Researcher: What surface does this nanobody cover?

Modeller: A mostly helical patch, with a connecting loop, on an ImmA/IrrE family metallo-endopeptidase from Kocuria. All structures and binding outcomes here are computed, with no measurements behind them.

Researcher: The target sequence is: MYDPWEHAEQLGLSVRYTPSLGTMGLYEHGTIWLLPDMAQRVERCVLAHELSHAVHGDEPTNDRALYARREQRADREAARWLISEGDLRRCAQMTDDMGAWALELDVTGWILTARLQDLEKENAA

The starting binder, our first working design, is: QLQLVESGGGLVQAGGSMRLSCAASRNGGLHIMGWHRQAPGKQRELVAKIVLTITVSADSVKGRFTISRDNTKNTVYLQMNSLKVEDTAVYYCAAKYFWYPPKYWGQGTQVTVSS

This is the structural model for those sequences.
Amino acid sequence: MYDPWEHAEQLGLSVRYTPSLGTMGLYEHGTIWLLPDMAQRVERCVLAHELSHAVHGDEPTNDRALYARREQRADREAARWLISEGDLRRCAQMTDDMGAWALELDVTGWILTARLQDLEKENAA
Amino acid sequence: QLQLVESGGGLVQAGGSMRLSCAASRNGGLHIMGWHRQAPGKQRELVAKIVLTITVSADSVKGRFTISRDNTKNTVYLQMNSLKVEDTAVYYCAAKYFWYPPKYWGQGTQVTVSS
Repeated sequence: MYDPWEHAEQLGLSVRYTPSLGTMGLYEHGTIWLLPDMAQRVERCVLAHELSHAVHGDEPTNDRALYARREQRADREAARWLISEGDLRRCAQMTDDMGAWALELDVTGWILTARLQDLEKENAA
Repeated sequence: QLQLVESGGGLVQAGGSMRLSCAASRNGGLHIMGWHRQAPGKQRELVAKIVLTITVSADSVKGRFTISRDNTKNTVYLQMNSLKVEDTAVYYCAAKYFWYPPKYWGQGTQVTVSS
């Protein structure tokens, strides 16, 4: 099972918390910054998202188009790490309720959505 | 307002085959489509569904029924092979948007399997 805290440790990254962040997470110069007091499910997804920036060496940018592309990739990649195709198959056998899928997989709705969109694109080939 | 239109039902001999079709009146956004059936005096039950590319089928139809979807036509199909008398039921198309709780239903099509 993927653990983003273990992943950060393996990469030698610092994970730190600050209430003045202005966003839920940020990667900058080998440090991942998080808002404190997020629900565990939310923090897990935010950390995985920032790890995608870290593994690609993304630094803050003022280029709006580049920023948007990086954000989309980060959600897609984090979703792939957090949710396997087997996980989706298991959930599909249990219910049609997407809120129940997100809870079962311990992810946010936006990460689940990113995973489903990614699965759809992957099978268009 | 979303509408689902079934076609393909009718009378068939046991051991035969039949293909059901269900077309959605709107393109896009329908992520879950499938078929349920209801025999007289019984509760409506899932037959098969497709969630994007993931298919799920009831054990009673496994290996005999195949669900597929044509995304360009917003249409889902149920290929029913090796039909049995106990497959006799009204078959309903169902569809759902991922994050919208209500499920949409077609009017139903009768499938009758004679021995």

How does changing the binder's isoleucine 54 to valine affect binding?

Modeller: Negatively, by prediction. In CDR2, Ile54 rests against the target's Leu88, Arg89 and Leu119. Valine, one carbon shorter, reaches only Arg89, probably burying less hydrophobic surface. Isoleucine stays.

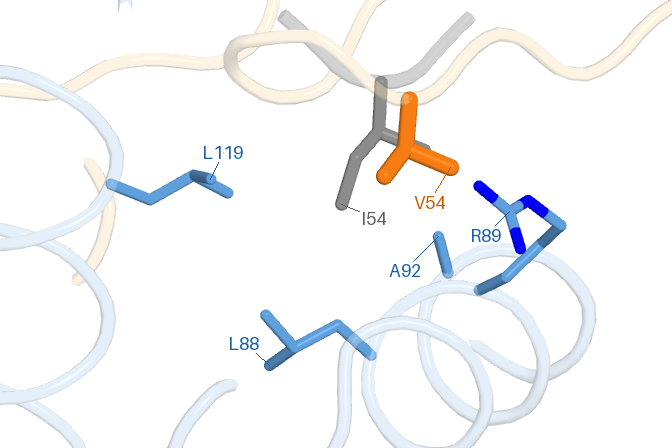
Isoleucine 54 to valine near target Leu88, Arg89 and Leu119, with the old side chain gray, the new orange and target residues blue. Dashes in these pictures mark polar contacts in a single prediction; the description keeps to bonds found in a majority of the models.

Researcher: Would leucine 52 to alanine bind less well than the working design?

Modeller: No, it is predicted to bind better, and becomes the working design. This CDR2 residue gives up target Leu116 but keeps Leu119 and Glu120. The binder's framework Arg69 gains a salt bridge to target Glu120, while its Lys49 and Ile54 gain packing against target Ala92 and Glu85, respectively. Less bulk may let the surfaces settle together.

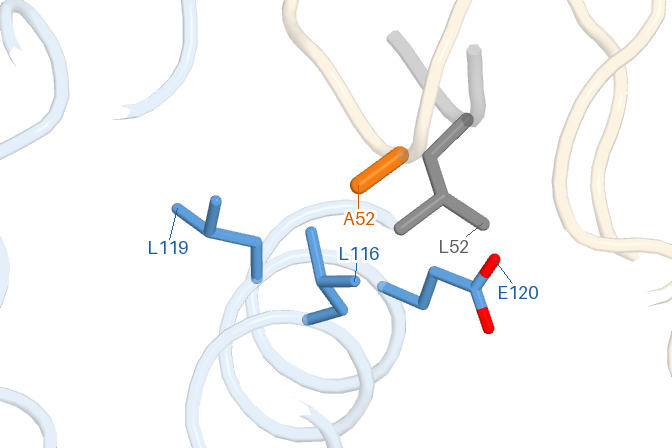
Leucine 52 to alanine near target Leu116, Leu119 and Glu120.

Researcher: Does isoleucine 32 to valine improve on that?

Modeller: No, predicted binding declines. Ile32, in CDR1, lies against Asp96 in the target's loop, which the shorter valine scarcely reaches.

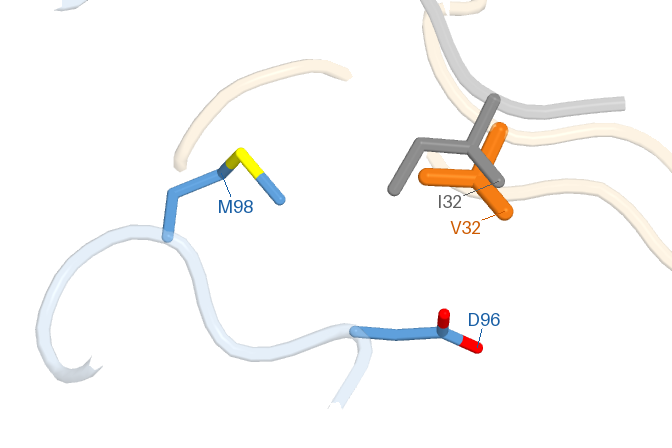
Isoleucine 32 to valine near target Asp96 and Met98.

Researcher: What's the effect of isoleucine 54 to glutamine?

Modeller: Strongly negative, in the prediction. Isoleucine contacts target Glu85, Leu88, Arg89 and Leu119. Glutamine cannot be placed reliably, so its contacts are unknown, though a polar amide plausibly suits those leucines poorly.

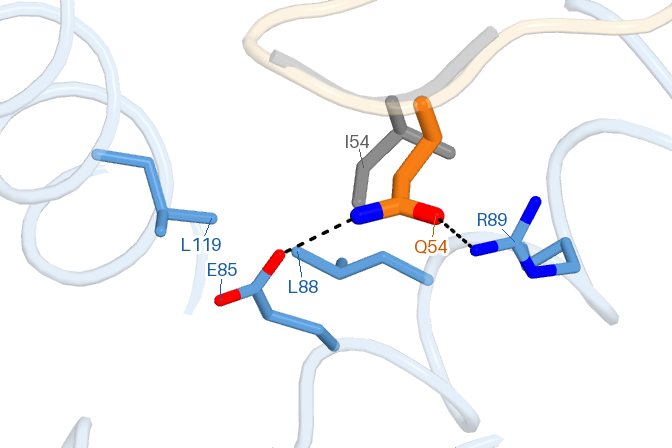
Isoleucine 54 to glutamine near target Glu85, Leu88, Arg89 and Leu119.

Researcher: Would isoleucine 32 to methionine weaken binding?

Modeller: Yes, weaker binding is expected. Both side chains touch target Asp96, so the contacts don't explain the loss.

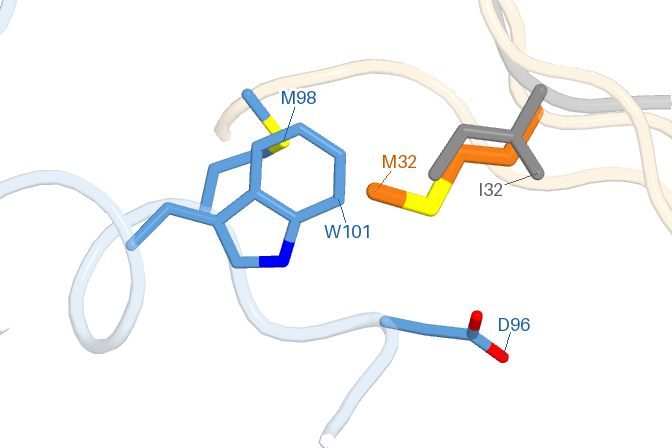
Isoleucine 32 to methionine near target Asp96, Met98 and Trp101.

Researcher: Does histidine 31 to lysine improve binding?

Modeller: No, predicted binding is on a par, so histidine stays. Neither holds a steady target contact from this CDR1 position. Nearby gains and losses may cancel: binder Val51, for instance, trades target Trp101 for Leu116.

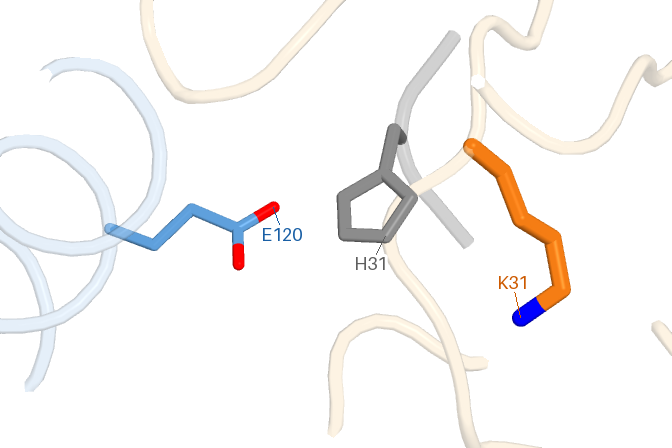
Histidine 31 to lysine near target Glu120.

Researcher: How does alanine 52 to lysine affect binding?

Modeller: Negatively, as modelled. Lysine keeps alanine's contacts, adds target Leu116 and forms a salt bridge with target Glu120. However, binder Arg69 loses its own bridge to that glutamate, apparently a poor exchange.

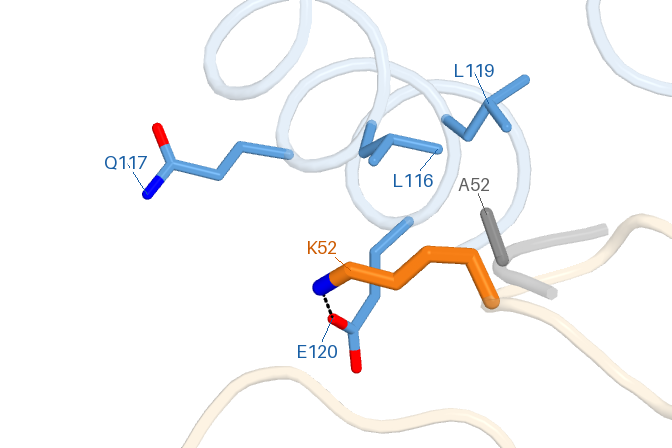
Alanine 52 to lysine near target Leu116, Leu119 and Glu120.

Researcher: Would the alanine 52 to tyrosine design bind less well?

Modeller: Yes, far less well, by prediction. Tyrosine swaps target Leu119 for Leu116 while still touching Glu120. Binder Thr53 gains a hydrogen bond to target Asn123, but the Arg69 bridge and extra packing that came with alanine vanish. The ring may crowd the interface.

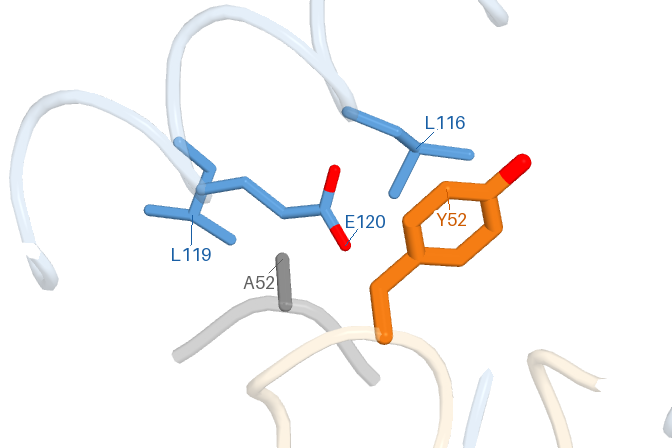
Alanine 52 to tyrosine near target Leu116, Leu119 and Glu120.

Researcher: Does phenylalanine 98 to leucine improve binding?

Modeller: Yes, predicted binding improves, making this the working design. Both residues, in CDR3, contact target Met98 and Leu116. Binder Leu30 and Val51 now reach that Leu116 too, and Leu30 adds target Glu120, although binder Ala52 leaves target Leu119. A smaller hydrophobic side chain may let its neighbours approach.

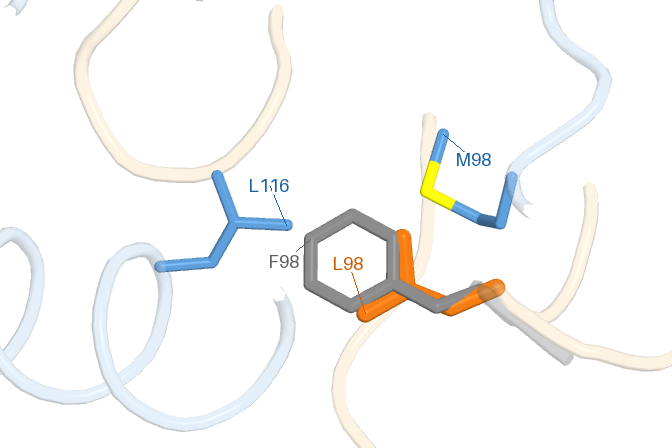
Phenylalanine 98 to leucine near target Met98 and Leu116.

Researcher: What's the effect of lysine 103 to tyrosine?

Modeller: Neutral, as computed, so lysine stays. Its salt bridge from CDR3 to target Asp96 gives way to a hydrogen bond and packing, which seem to compensate.

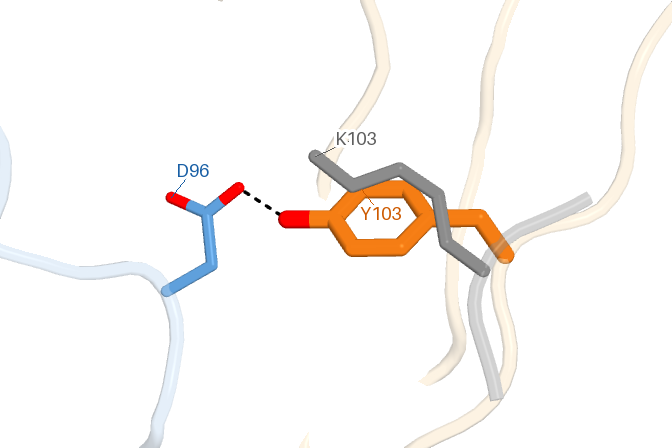
Lysine 103 to tyrosine near target Asp96.

Researcher: Would glycine 29 to alanine bind less well?

Modeller: No, about as well, by prediction. Neither residue steadily engages the target from this CDR1 position, and glycine remains.

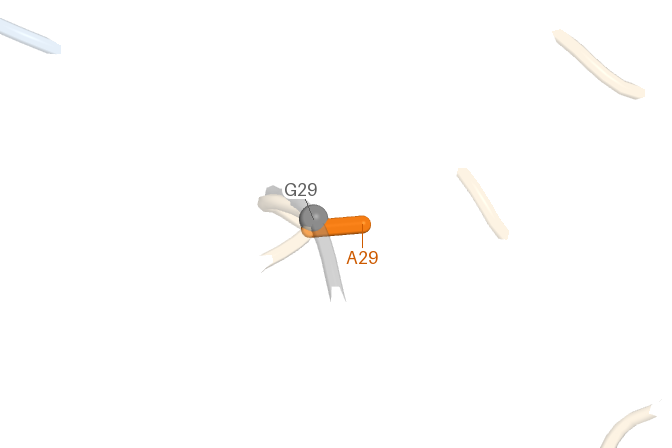
Glycine 29 to alanine, with no target residue close enough to draw.

Researcher: Does proline 102 to glutamate improve binding?

Modeller: No, modelled binding is comparable, and proline remains. This CDR3 position makes no lasting target contact either way, so the added charge finds no partner there.

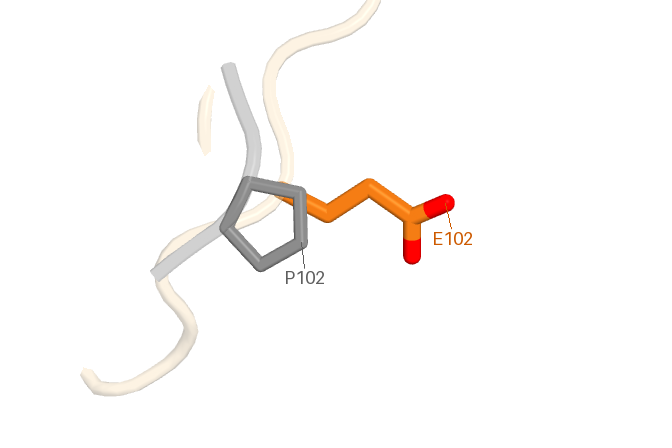
Proline 102 to glutamate, with no target residue close enough to draw.

Researcher: And the effect of leucine 98 to isoleucine?

Modeller: Predicted to be neutral, so leucine is kept. Isoleucine holds target Met98 but loses Leu116. Their matching size and hydrophobicity may matter more than that contact.

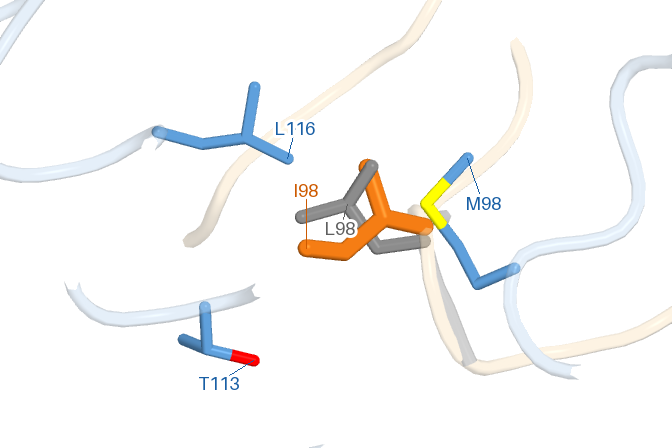
Leucine 98 to isoleucine near target Met98, Thr113 and Leu116.

Researcher: Would valine 51 to tyrosine weaken binding?

Modeller: Yes, predicted binding is far weaker. Val51, in CDR2, nestles against target Trp101 and Leu116, whereas tyrosine finds no steady contact. Binder Leu30 also loses target Leu116, and the binder's Arg69 bridge breaks, suggesting the ring doesn't fit.

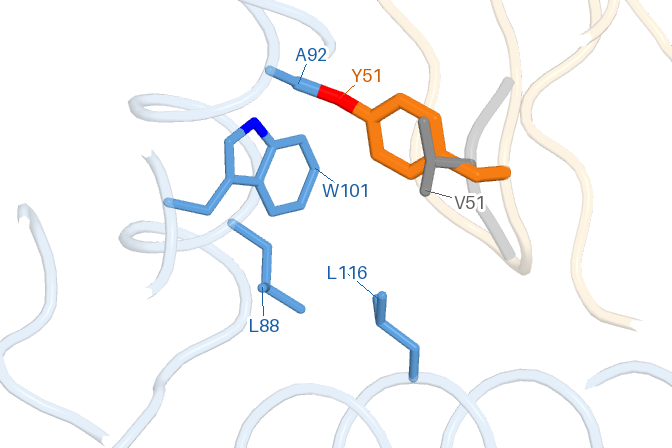
Valine 51 to tyrosine near target Leu88, Ala92, Trp101 and Leu116.

Researcher: Does alanine 52 to aspartate improve on the working design?

Modeller: No, computed binding declines sharply. Alanine by now rests on target Leu116. Aspartate does too, but puts a negative charge beside target Glu120, which loses its bridge to binder Arg69. Repulsion probably outweighs a hydrogen bond gained between binder Thr53 and target Asn123.

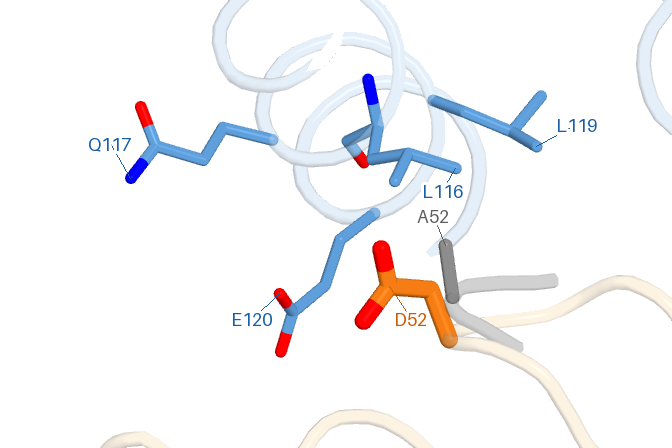
Alanine 52 to aspartate near target Leu116 and Glu120.

Researcher: What's the effect of lysine 96 to tryptophan?

Modeller: Strongly negative, by prediction. Both residues lean on target Asp96 from CDR3, so contacts alone don't explain it. Added bulk, or losing a positive charge near that aspartate, could be responsible.

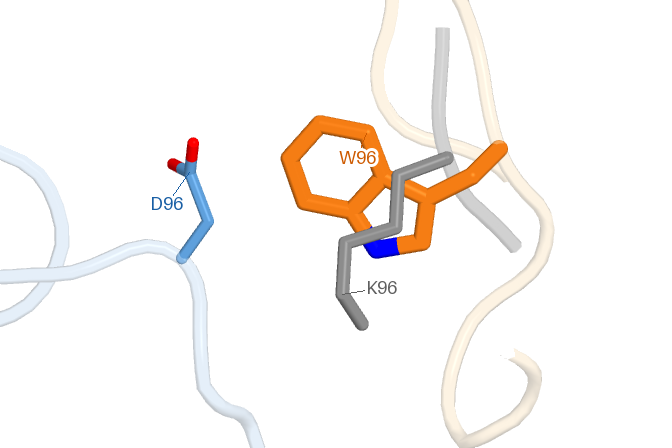
Lysine 96 to tryptophan near target Asp96.

Researcher: Would isoleucine 32 to histidine bind less well?

Modeller: Yes, less well, as modelled. Histidine keeps target Asp96 and adds Met98, while binder Leu98 gains target Thr113. Those gains leave the decline unexplained; isoleucine's shape may simply fit better.

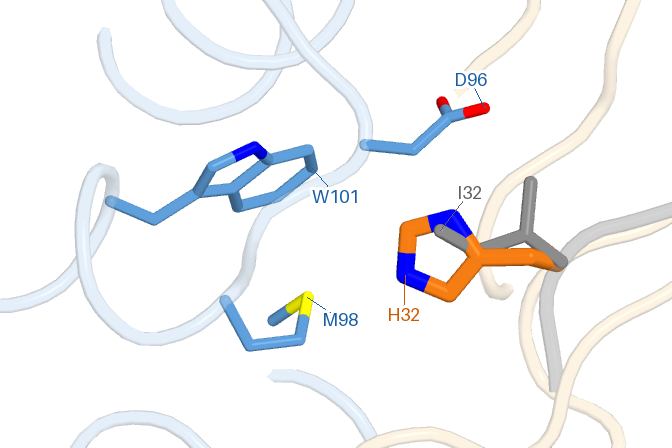
Isoleucine 32 to histidine near target Asp96, Met98 and Trp101.

Researcher: Does tryptophan 99 to asparagine improve binding?

Modeller: No, predicted binding declines. Trp99, in CDR3, spans target Met98, Gly109 and Leu112 and hydrogen-bonds to Thr113. The small, polar asparagine keeps none of this. Binder Val51 and Leu98 also lose target Leu116, and new packing by binder Ile32 and Ala52 apparently cannot compensate.

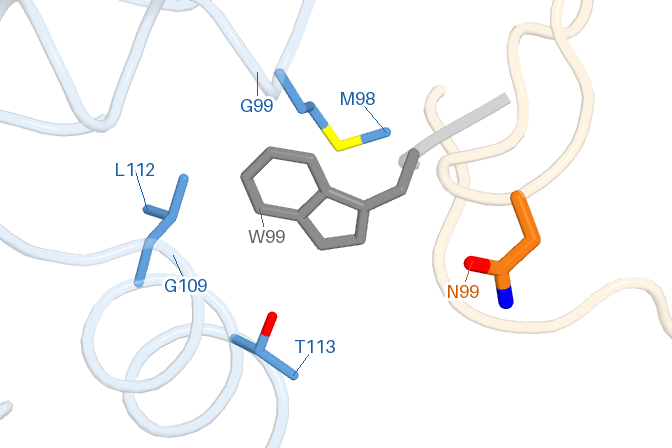
Tryptophan 99 to asparagine near target Met98, Gly109, Leu112 and Thr113.

Researcher: Which design is best overall?

Modeller: The one carrying two substitutions, leucine 52 to alanine and phenylalanine 98 to leucine. It is predicted to bind far better than the start, with a confidently modelled interface.

Its sequence is: QLQLVESGGGLVQAGGSMRLSCAASRNGGLHIMGWHRQAPGKQRELVAKIVATITVSADSVKGRFTISRDNTKNTVYLQMNSLKVEDTAVYYCAAKYLWYPPKYWGQGTQVTVSS

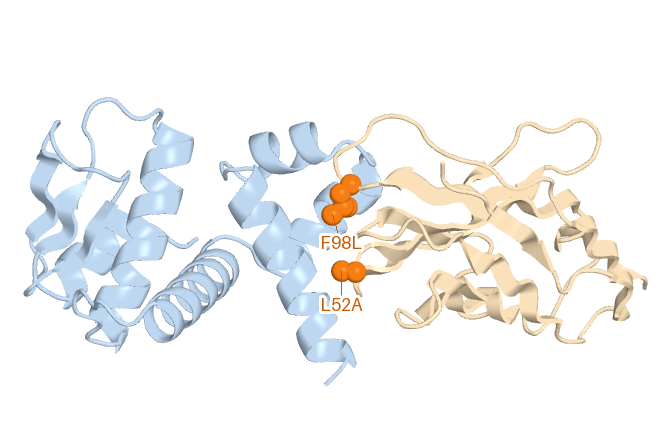
The whole final complex, target pale blue and binder pale orange, with the substituted Ala52 and Leu98 side chains as orange spheres.

Researcher: What does this target want from a binder?

Modeller: The predictions favor closely fitted hydrophobic side chains against its helices. That means binder Ile54 against target Leu88 and Leu119, binder Val51 against target Trp101 and Leu116, and leucine or isoleucine at binder position 98 against target Met98. Binder Trp99 supplies both a broad ring and a hydrogen bond.

They also favor partners for the target's acidic residues. Its Asp96 takes salt bridges from binder Lys49 and Lys103, though tyrosine serves about equally at 103, and packing from binder Lys96 and Ile32. Its Glu120 pairs with binder Arg69, and among the residues tried at binder position 52, only alanine accommodates that bridge.

The predictions disfavor bulk or charge at binder position 52, large rings at 51 or 96, shorter or polar side chains at 54 or 99, and valine, methionine or histidine at 32. The substitutions at 29, 31 and 102, which lack steady target contacts, make little predicted difference.